Interviewer: The target is the sulfur carrier protein ThiS from an Opitutales bacterium.

Target sequence: MGEEKDINILVNGKMFTVSFGKTVGGFLGEIGFNPERCVVEINLSAKKYADFKDLKLSDGDVLEVMSIVAGG

Starting antibody Fv: VH: EVQLVESGGGLVQPGGSLRLSCAASGFTYNFYYAHWVRQAPGKGLEWVARINIKSGSTRYADSVKGRFTISADTSKNTAYLQMNSLRAEDTAVYYCARAVSYDEDGNNALAYWGQGTLVTVSS VL: DIQMTQSPSSLSASVGDRVTITCRASQDISEDGDNYLAWYQQKPGKAPKLLIYWASLLQSGVPSRFSGSGSGTDFTLTISSLQPEDFATYYCQQYLDLPFTFGQGTKVEIK

All structures and binding outcomes here are computed, not measured.

Numbering the heavy chain (HC) and light chain (LC) sequentially, what comes of aspartate in place of HC Glu104, in CDR-H3?

Designer: Predicted affinity increases, and this variant becomes the incumbent. Neither acid touches the target consistently, so the effect may be indirect. HC Asn108 gains a hydrogen bond to the target's Gly32 backbone, though HC Thr28 loses contact with the target's Thr17.

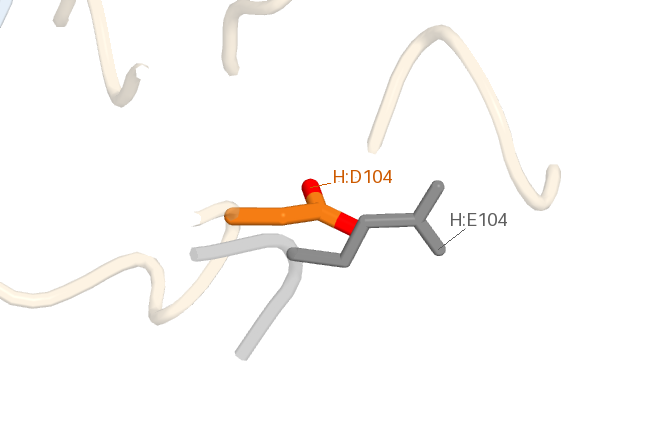
Aspartate in place of HC Glu104, with no target residue nearby; close-ups show old side chains gray, new ones orange and target residues blue. In every panel, a dashed line is a polar contact in that particular model; the text goes by what most predictions agree on, which may be fewer bonds.

Interviewer: What about glutamine in place of HC Tyr29, phenylalanine in place of HC Val100 and aspartate in place of LC Gly33?

Designer: Predicted affinity decreases sharply, and no reliable complex emerges. Tyr29 and Val100 both rest against the target's Ile31 in the incumbent, so disturbed packing is plausible, but no single mutation can be blamed.

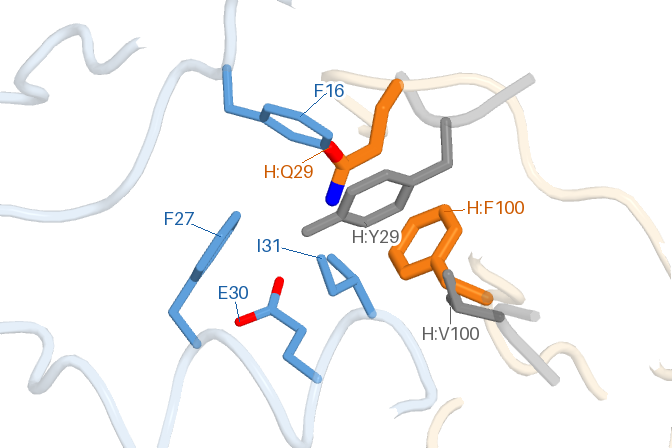
HC Gln29 and Phe100, overlaid near the target's Phe16, Phe27, Glu30 and Ile31.

Interviewer: And aspartate in place of HC Val100, isoleucine in place of LC Trp54 and valine in place of LC Leu57?

Designer: There is a large decrease in predicted affinity, with the placement uncertain. A charge may suit the target's Ile31 poorly, and smaller CDR-L2 side chains may cover less of its Asn34 to Glu36 loop.

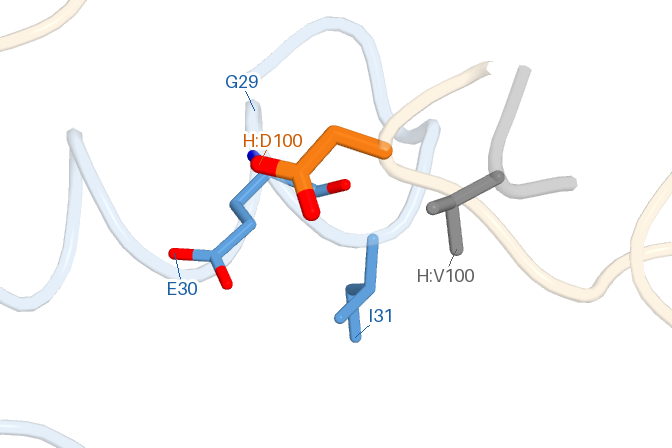
HC Asp100, overlaid near the target's Gly29, Glu30 and Ile31.

Interviewer: Threonine in place of HC Ile53, in CDR-H2?

Designer: Predicted affinity decreases steeply, and the model settles on no pose. Ile53 has no lasting target contact, so contacts don't explain this.

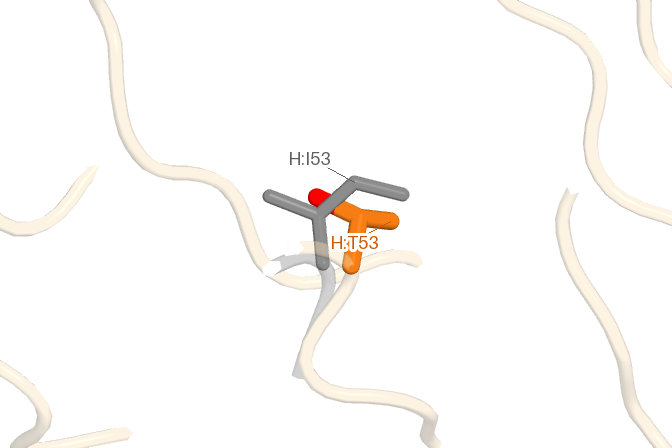
Threonine in place of HC Ile53, with no target residue nearby.

Interviewer: Glutamine in place of HC Phe31, phenylalanine in place of HC Asn108 and leucine in place of LC Asp34?

Designer: Together they greatly decrease predicted affinity and leave the pose unresolved. They remove a ring against the target's Phe16 and Ile31, an amide bonded to its Gly32 backbone, and an acid paired with its Arg37. Any of these losses could matter.

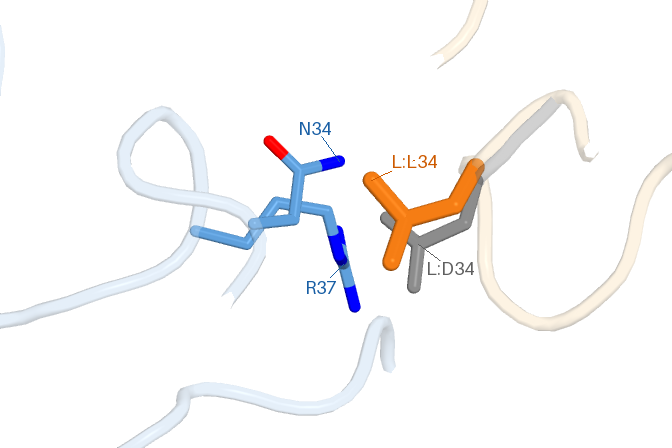
LC Leu34, overlaid near the target's Asn34 and Arg37.

Interviewer: How does histidine in place of HC Tyr102 fare?

Designer: Predicted affinity decreases greatly. Histidine keeps the backbone hydrogen bond with the target's Ile31 and still touches its Phe33, but loses the tyrosine's packing on its Phe16 and Ile31. The pose shifts, perhaps because the smaller, more polar ring fills this hydrophobic patch less well here.

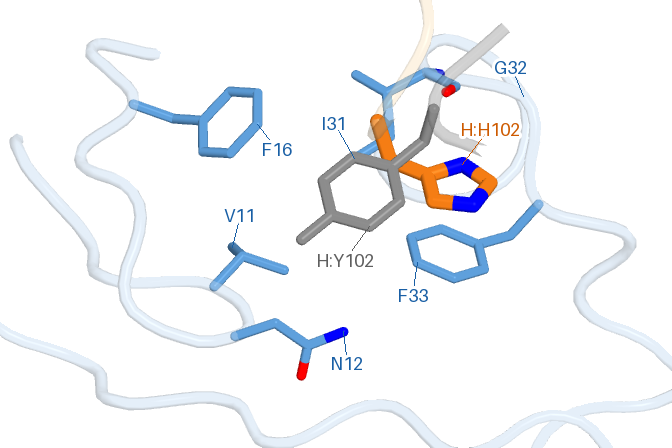
HC His102 beside the target's Phe16, Ile31, Gly32 and Phe33.

Interviewer: Suppose histidine in place of HC Tyr102 comes with glycine in place of HC Lys54 and phenylalanine in place of HC Ala111.

Designer: Predicted affinity increases, and all three enter the incumbent. Phe111 lies against the target's Gly29 and Glu30, which alanine did not reach. His102 meets the target's Gly32 and Phe33, HC Tyr29 adds its Val18 and Phe27, and Gly54 stays clear. The added packing may offset histidine's cost, but neither companion mutation is tested alone.

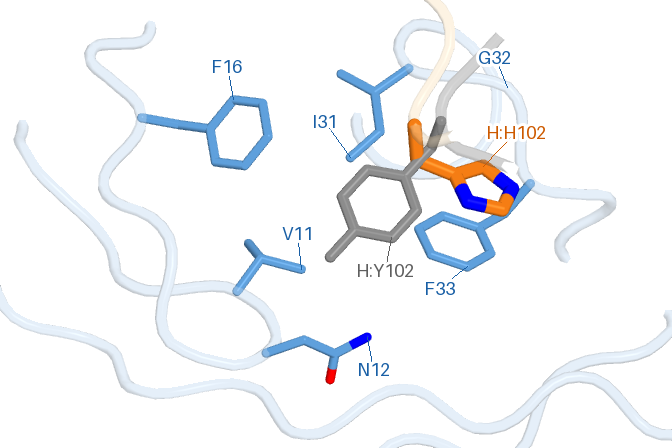
HC His102 in the combined variant, near the target's Ile31, Gly32 and Phe33.

Interviewer: Next, threonine in place of HC Asn108, asparagine in place of HC Phe111 and histidine in place of HC Tyr112?

Designer: The decrease in predicted affinity is large. Thr108 loses the hydrogen bonds to the target's Gly29 and Glu30 backbone, while Asn111 and His112 only graze that glutamate. These shorter side chains probably leave the helix poorly held.

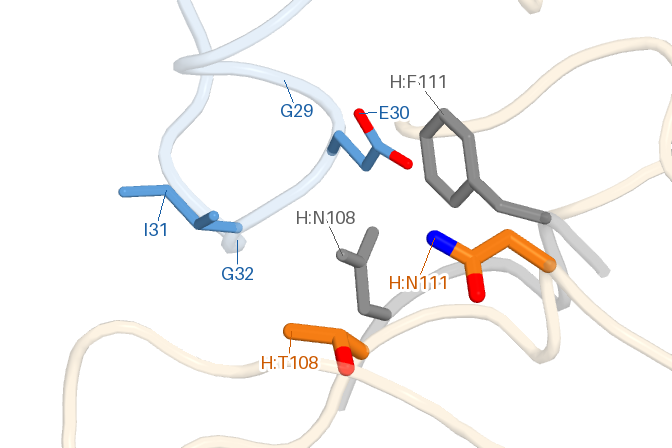
HC Thr108 and Asn111 beside the target's Gly29 to Gly32.

Interviewer: Asparagine in place of HC Tyr29, with glutamate in place of LC Asp32?

Designer: Predicted affinity decreases. Asn29 bonds to the target's Thr17 backbone but gives up the tyrosine's packing and its hydrogen bond to the target's Glu30. LC Glu32 keeps its backbone bond to the target's Arg37, so the missing ring is the likelier cause.

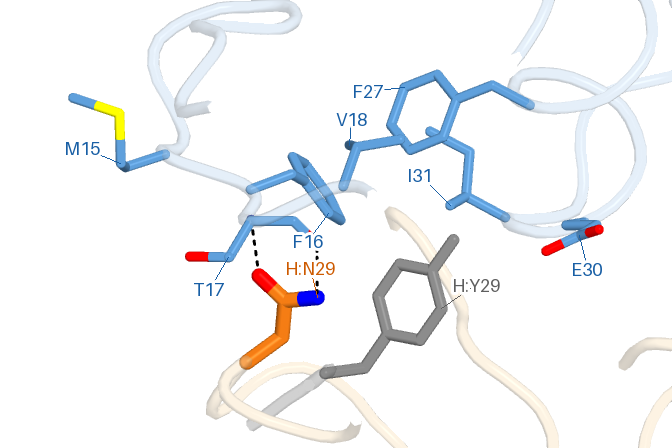
HC Asn29 near the target's Phe16, Thr17 and Glu30.

Interviewer: What of arginine in place of HC Tyr29, leucine in place of HC His102 and tyrosine in place of HC Phe111?

Designer: Predicted affinity decreases by a wide margin. Arg29 merely brushes the target's Thr17, and Leu102 reaches its Phe16 but loses the backbone bond with its Ile31. Tyr111's new hydrogen bond to the target's Gly29 backbone apparently cannot compensate.

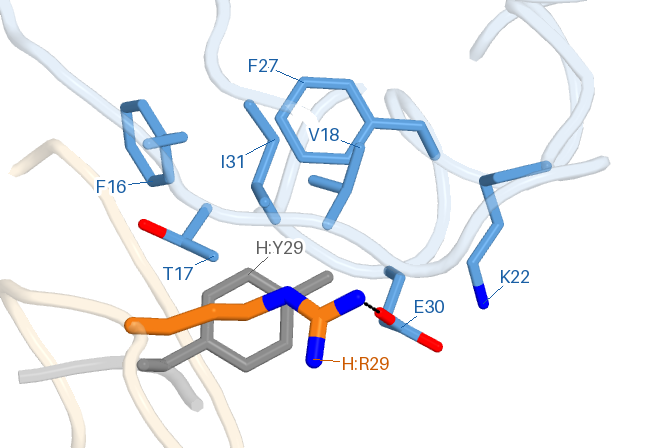
HC Arg29 near the target's Phe16, Thr17 and Glu30.

Interviewer: And simply alanine in place of HC Tyr29?

Designer: That decreases predicted affinity. Alanine makes no lasting contact, whereas this CDR-H1 tyrosine touches the target's Phe16, Val18, Phe27 and Ile31 and bonds to its Glu30. A hydroxyl-tipped ring seems to suit a hydrophobic patch edged by an acid.

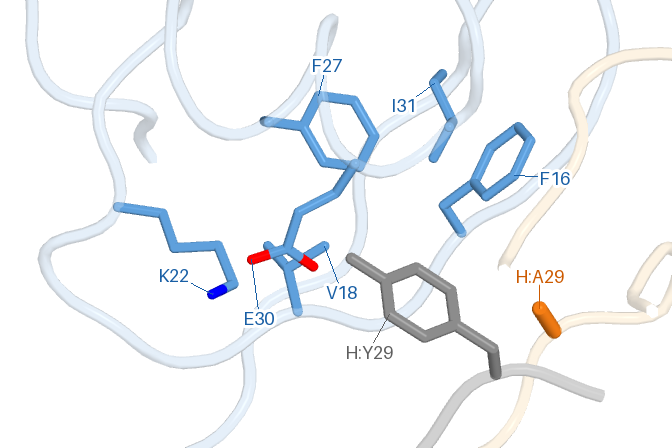
HC Ala29 facing the target's Phe16, Val18, Phe27, Glu30 and Ile31.

Interviewer: Valine in place of HC Tyr29, plus glutamate in place of LC Gly33?

Designer: The pair decreases predicted affinity. LC Glu33 gains a salt bridge with the target's Arg37, but valine hardly reaches its Phe16. Hydrophobicity without length appears insufficient.

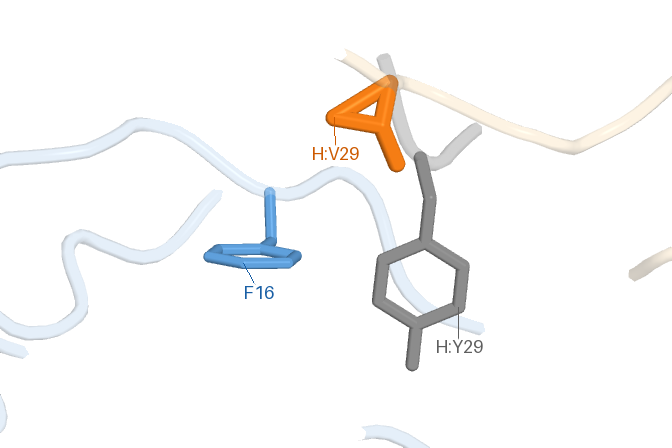
HC Val29 near the target's Phe16, with the earlier binder overlaid.

Interviewer: Arginine in place of HC Tyr112 and serine in place of LC Asp32?

Designer: Predicted affinity decreases. Arg112 trades the tyrosine's packing and hydrogen bond on the target's Glu30 for a salt bridge, but sits near its Lys22, which may repel it. Ser32 preserves the backbone bond to the target's Arg37, though it could still share the blame.

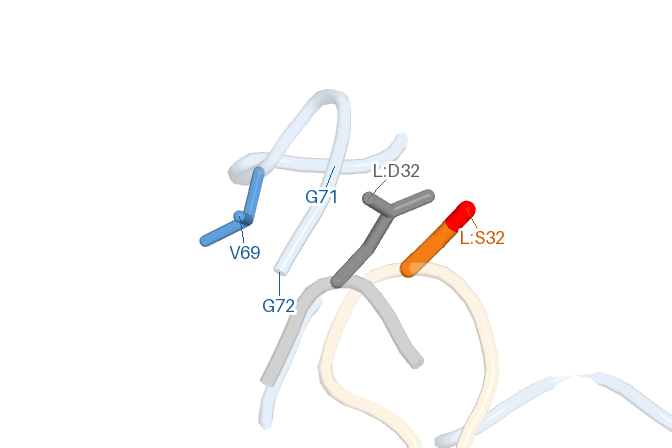
LC Ser32 near the target's Val69, Gly71 and Gly72.

Interviewer: What happens with threonine in place of HC Ile53 and threonine in place of HC Ser101?

Designer: Predicted affinity increases, making this the incumbent. Thr53 stays off the target, and Thr101 skims the target's Ile31 as serine did, so their contacts offer no explanation. Thr53 alone fared badly in an earlier background, suggesting that context matters.

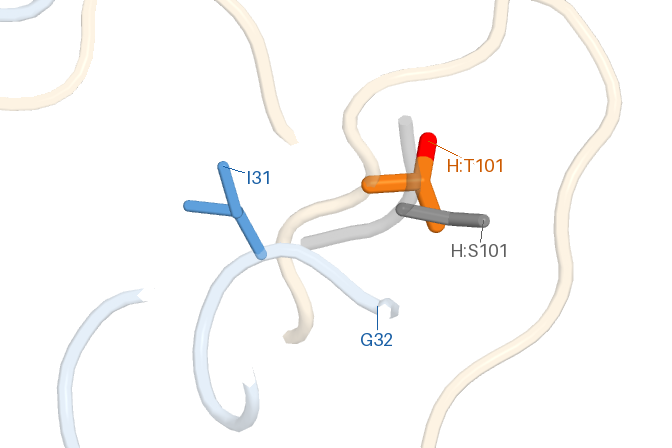
HC Thr101 beside the target's Ile31 and Gly32.

Interviewer: Glycine in place of HC Tyr29?

Designer: A decrease in predicted affinity follows. The ring's packing and its bond to the target's Glu30 vanish, and neighbouring HC Thr28 loses its bond to the target's Thr17 backbone. Glycine may also loosen the loop.

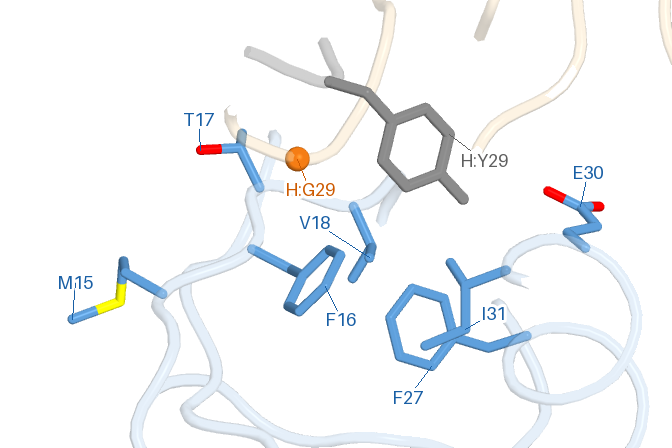
HC Gly29 near the target's Met15, Phe16, Glu30 and Ile31.

Interviewer: Glutamate in place of LC Ser56, in CDR-L2?

Designer: Predicted affinity is essentially unchanged, so the incumbent stays. Serine only grazes the target's Glu36; glutamate brings a like charge close, which water may screen at this edge.

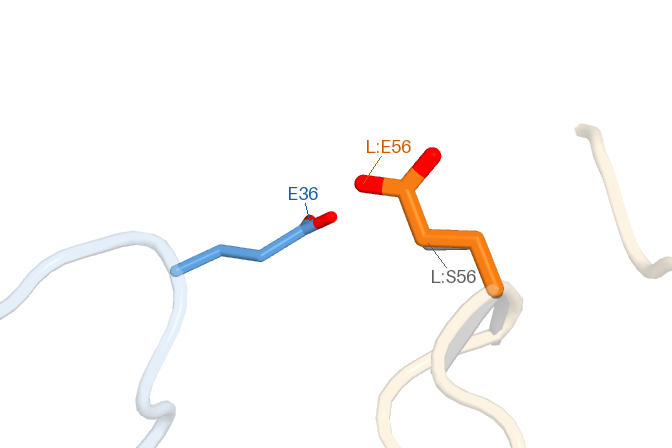
LC Glu56 beside the target's Glu36.

Interviewer: Methionine in place of HC Thr101?

Designer: Predicted affinity holds about level, and threonine stays. Methionine leans on the target's Gly32 instead of skimming its Ile31, with no evident benefit.

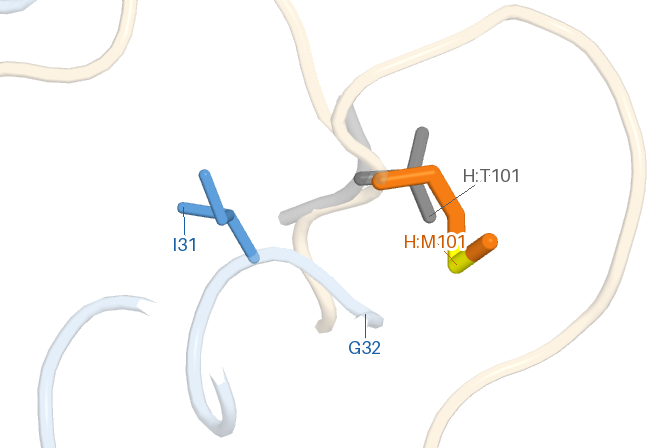
HC Met101 near the target's Ile31 and Gly32.

Interviewer: Which design comes out best, and what does this target want?

Designer: The incumbent with HC Thr53, Gly54, Thr101, His102, Asp104 and Phe111. Its interface is confidently modelled, and its predicted affinity is far above the start's.

Final sequence: VH: EVQLVESGGGLVQPGGSLRLSCAASGFTYNFYYAHWVRQAPGKGLEWVARINTGSGSTRYADSVKGRFTISADTSKNTAYLQMNSLRAEDTAVYYCARAVTHDDDGNNALFYWGQGTLVTVSS VL: DIQMTQSPSSLSASVGDRVTITCRASQDISEDGDNYLAWYQQKPGKAPKLLIYWASLLQSGVPSRFSGSGSGTDFTLTISSLQPEDFATYYCQQYLDLPFTFGQGTKVEIK

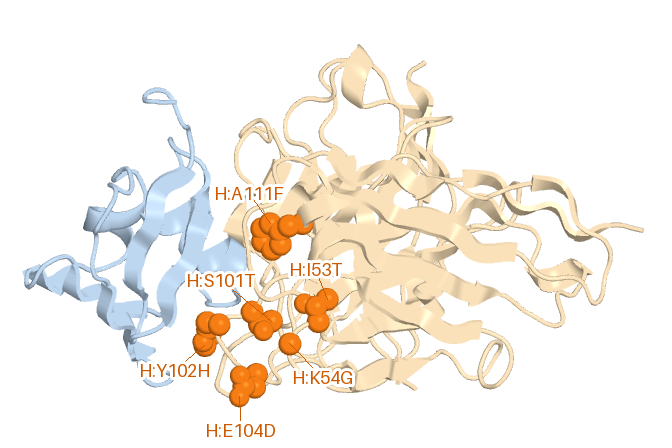
The final complex, target pale blue and binder pale orange, with mutated side chains as orange spheres.

Designer: The predictions favor aromatic cover of the target's Gly29 to Ile31 helix and the adjoining hydrophobic patch. HC Tyr29 has the clearest support, since every variant replacing it decreases predicted affinity. They also favor, mostly on evidence from combined mutations, rings at HC 111 and 112, a small hydrophobic residue at HC 100, and the HC Asn108 amide against the target's backbone. HC 102 bonds to the target's Ile31 backbone, with histidine favored only alongside other mutations.

Around the edges, the model pairs HC Asp104 with the target's Lys14 and LC Asp34 with its Arg37, while LC Trp54 and Leu57 cover its Phe33 to Glu36 loop. The predictions argue against shrinking the contacting rings, placing charge against the hydrophobic patch or positive charge near the target's Lys22, and giving up packing for a new salt bridge.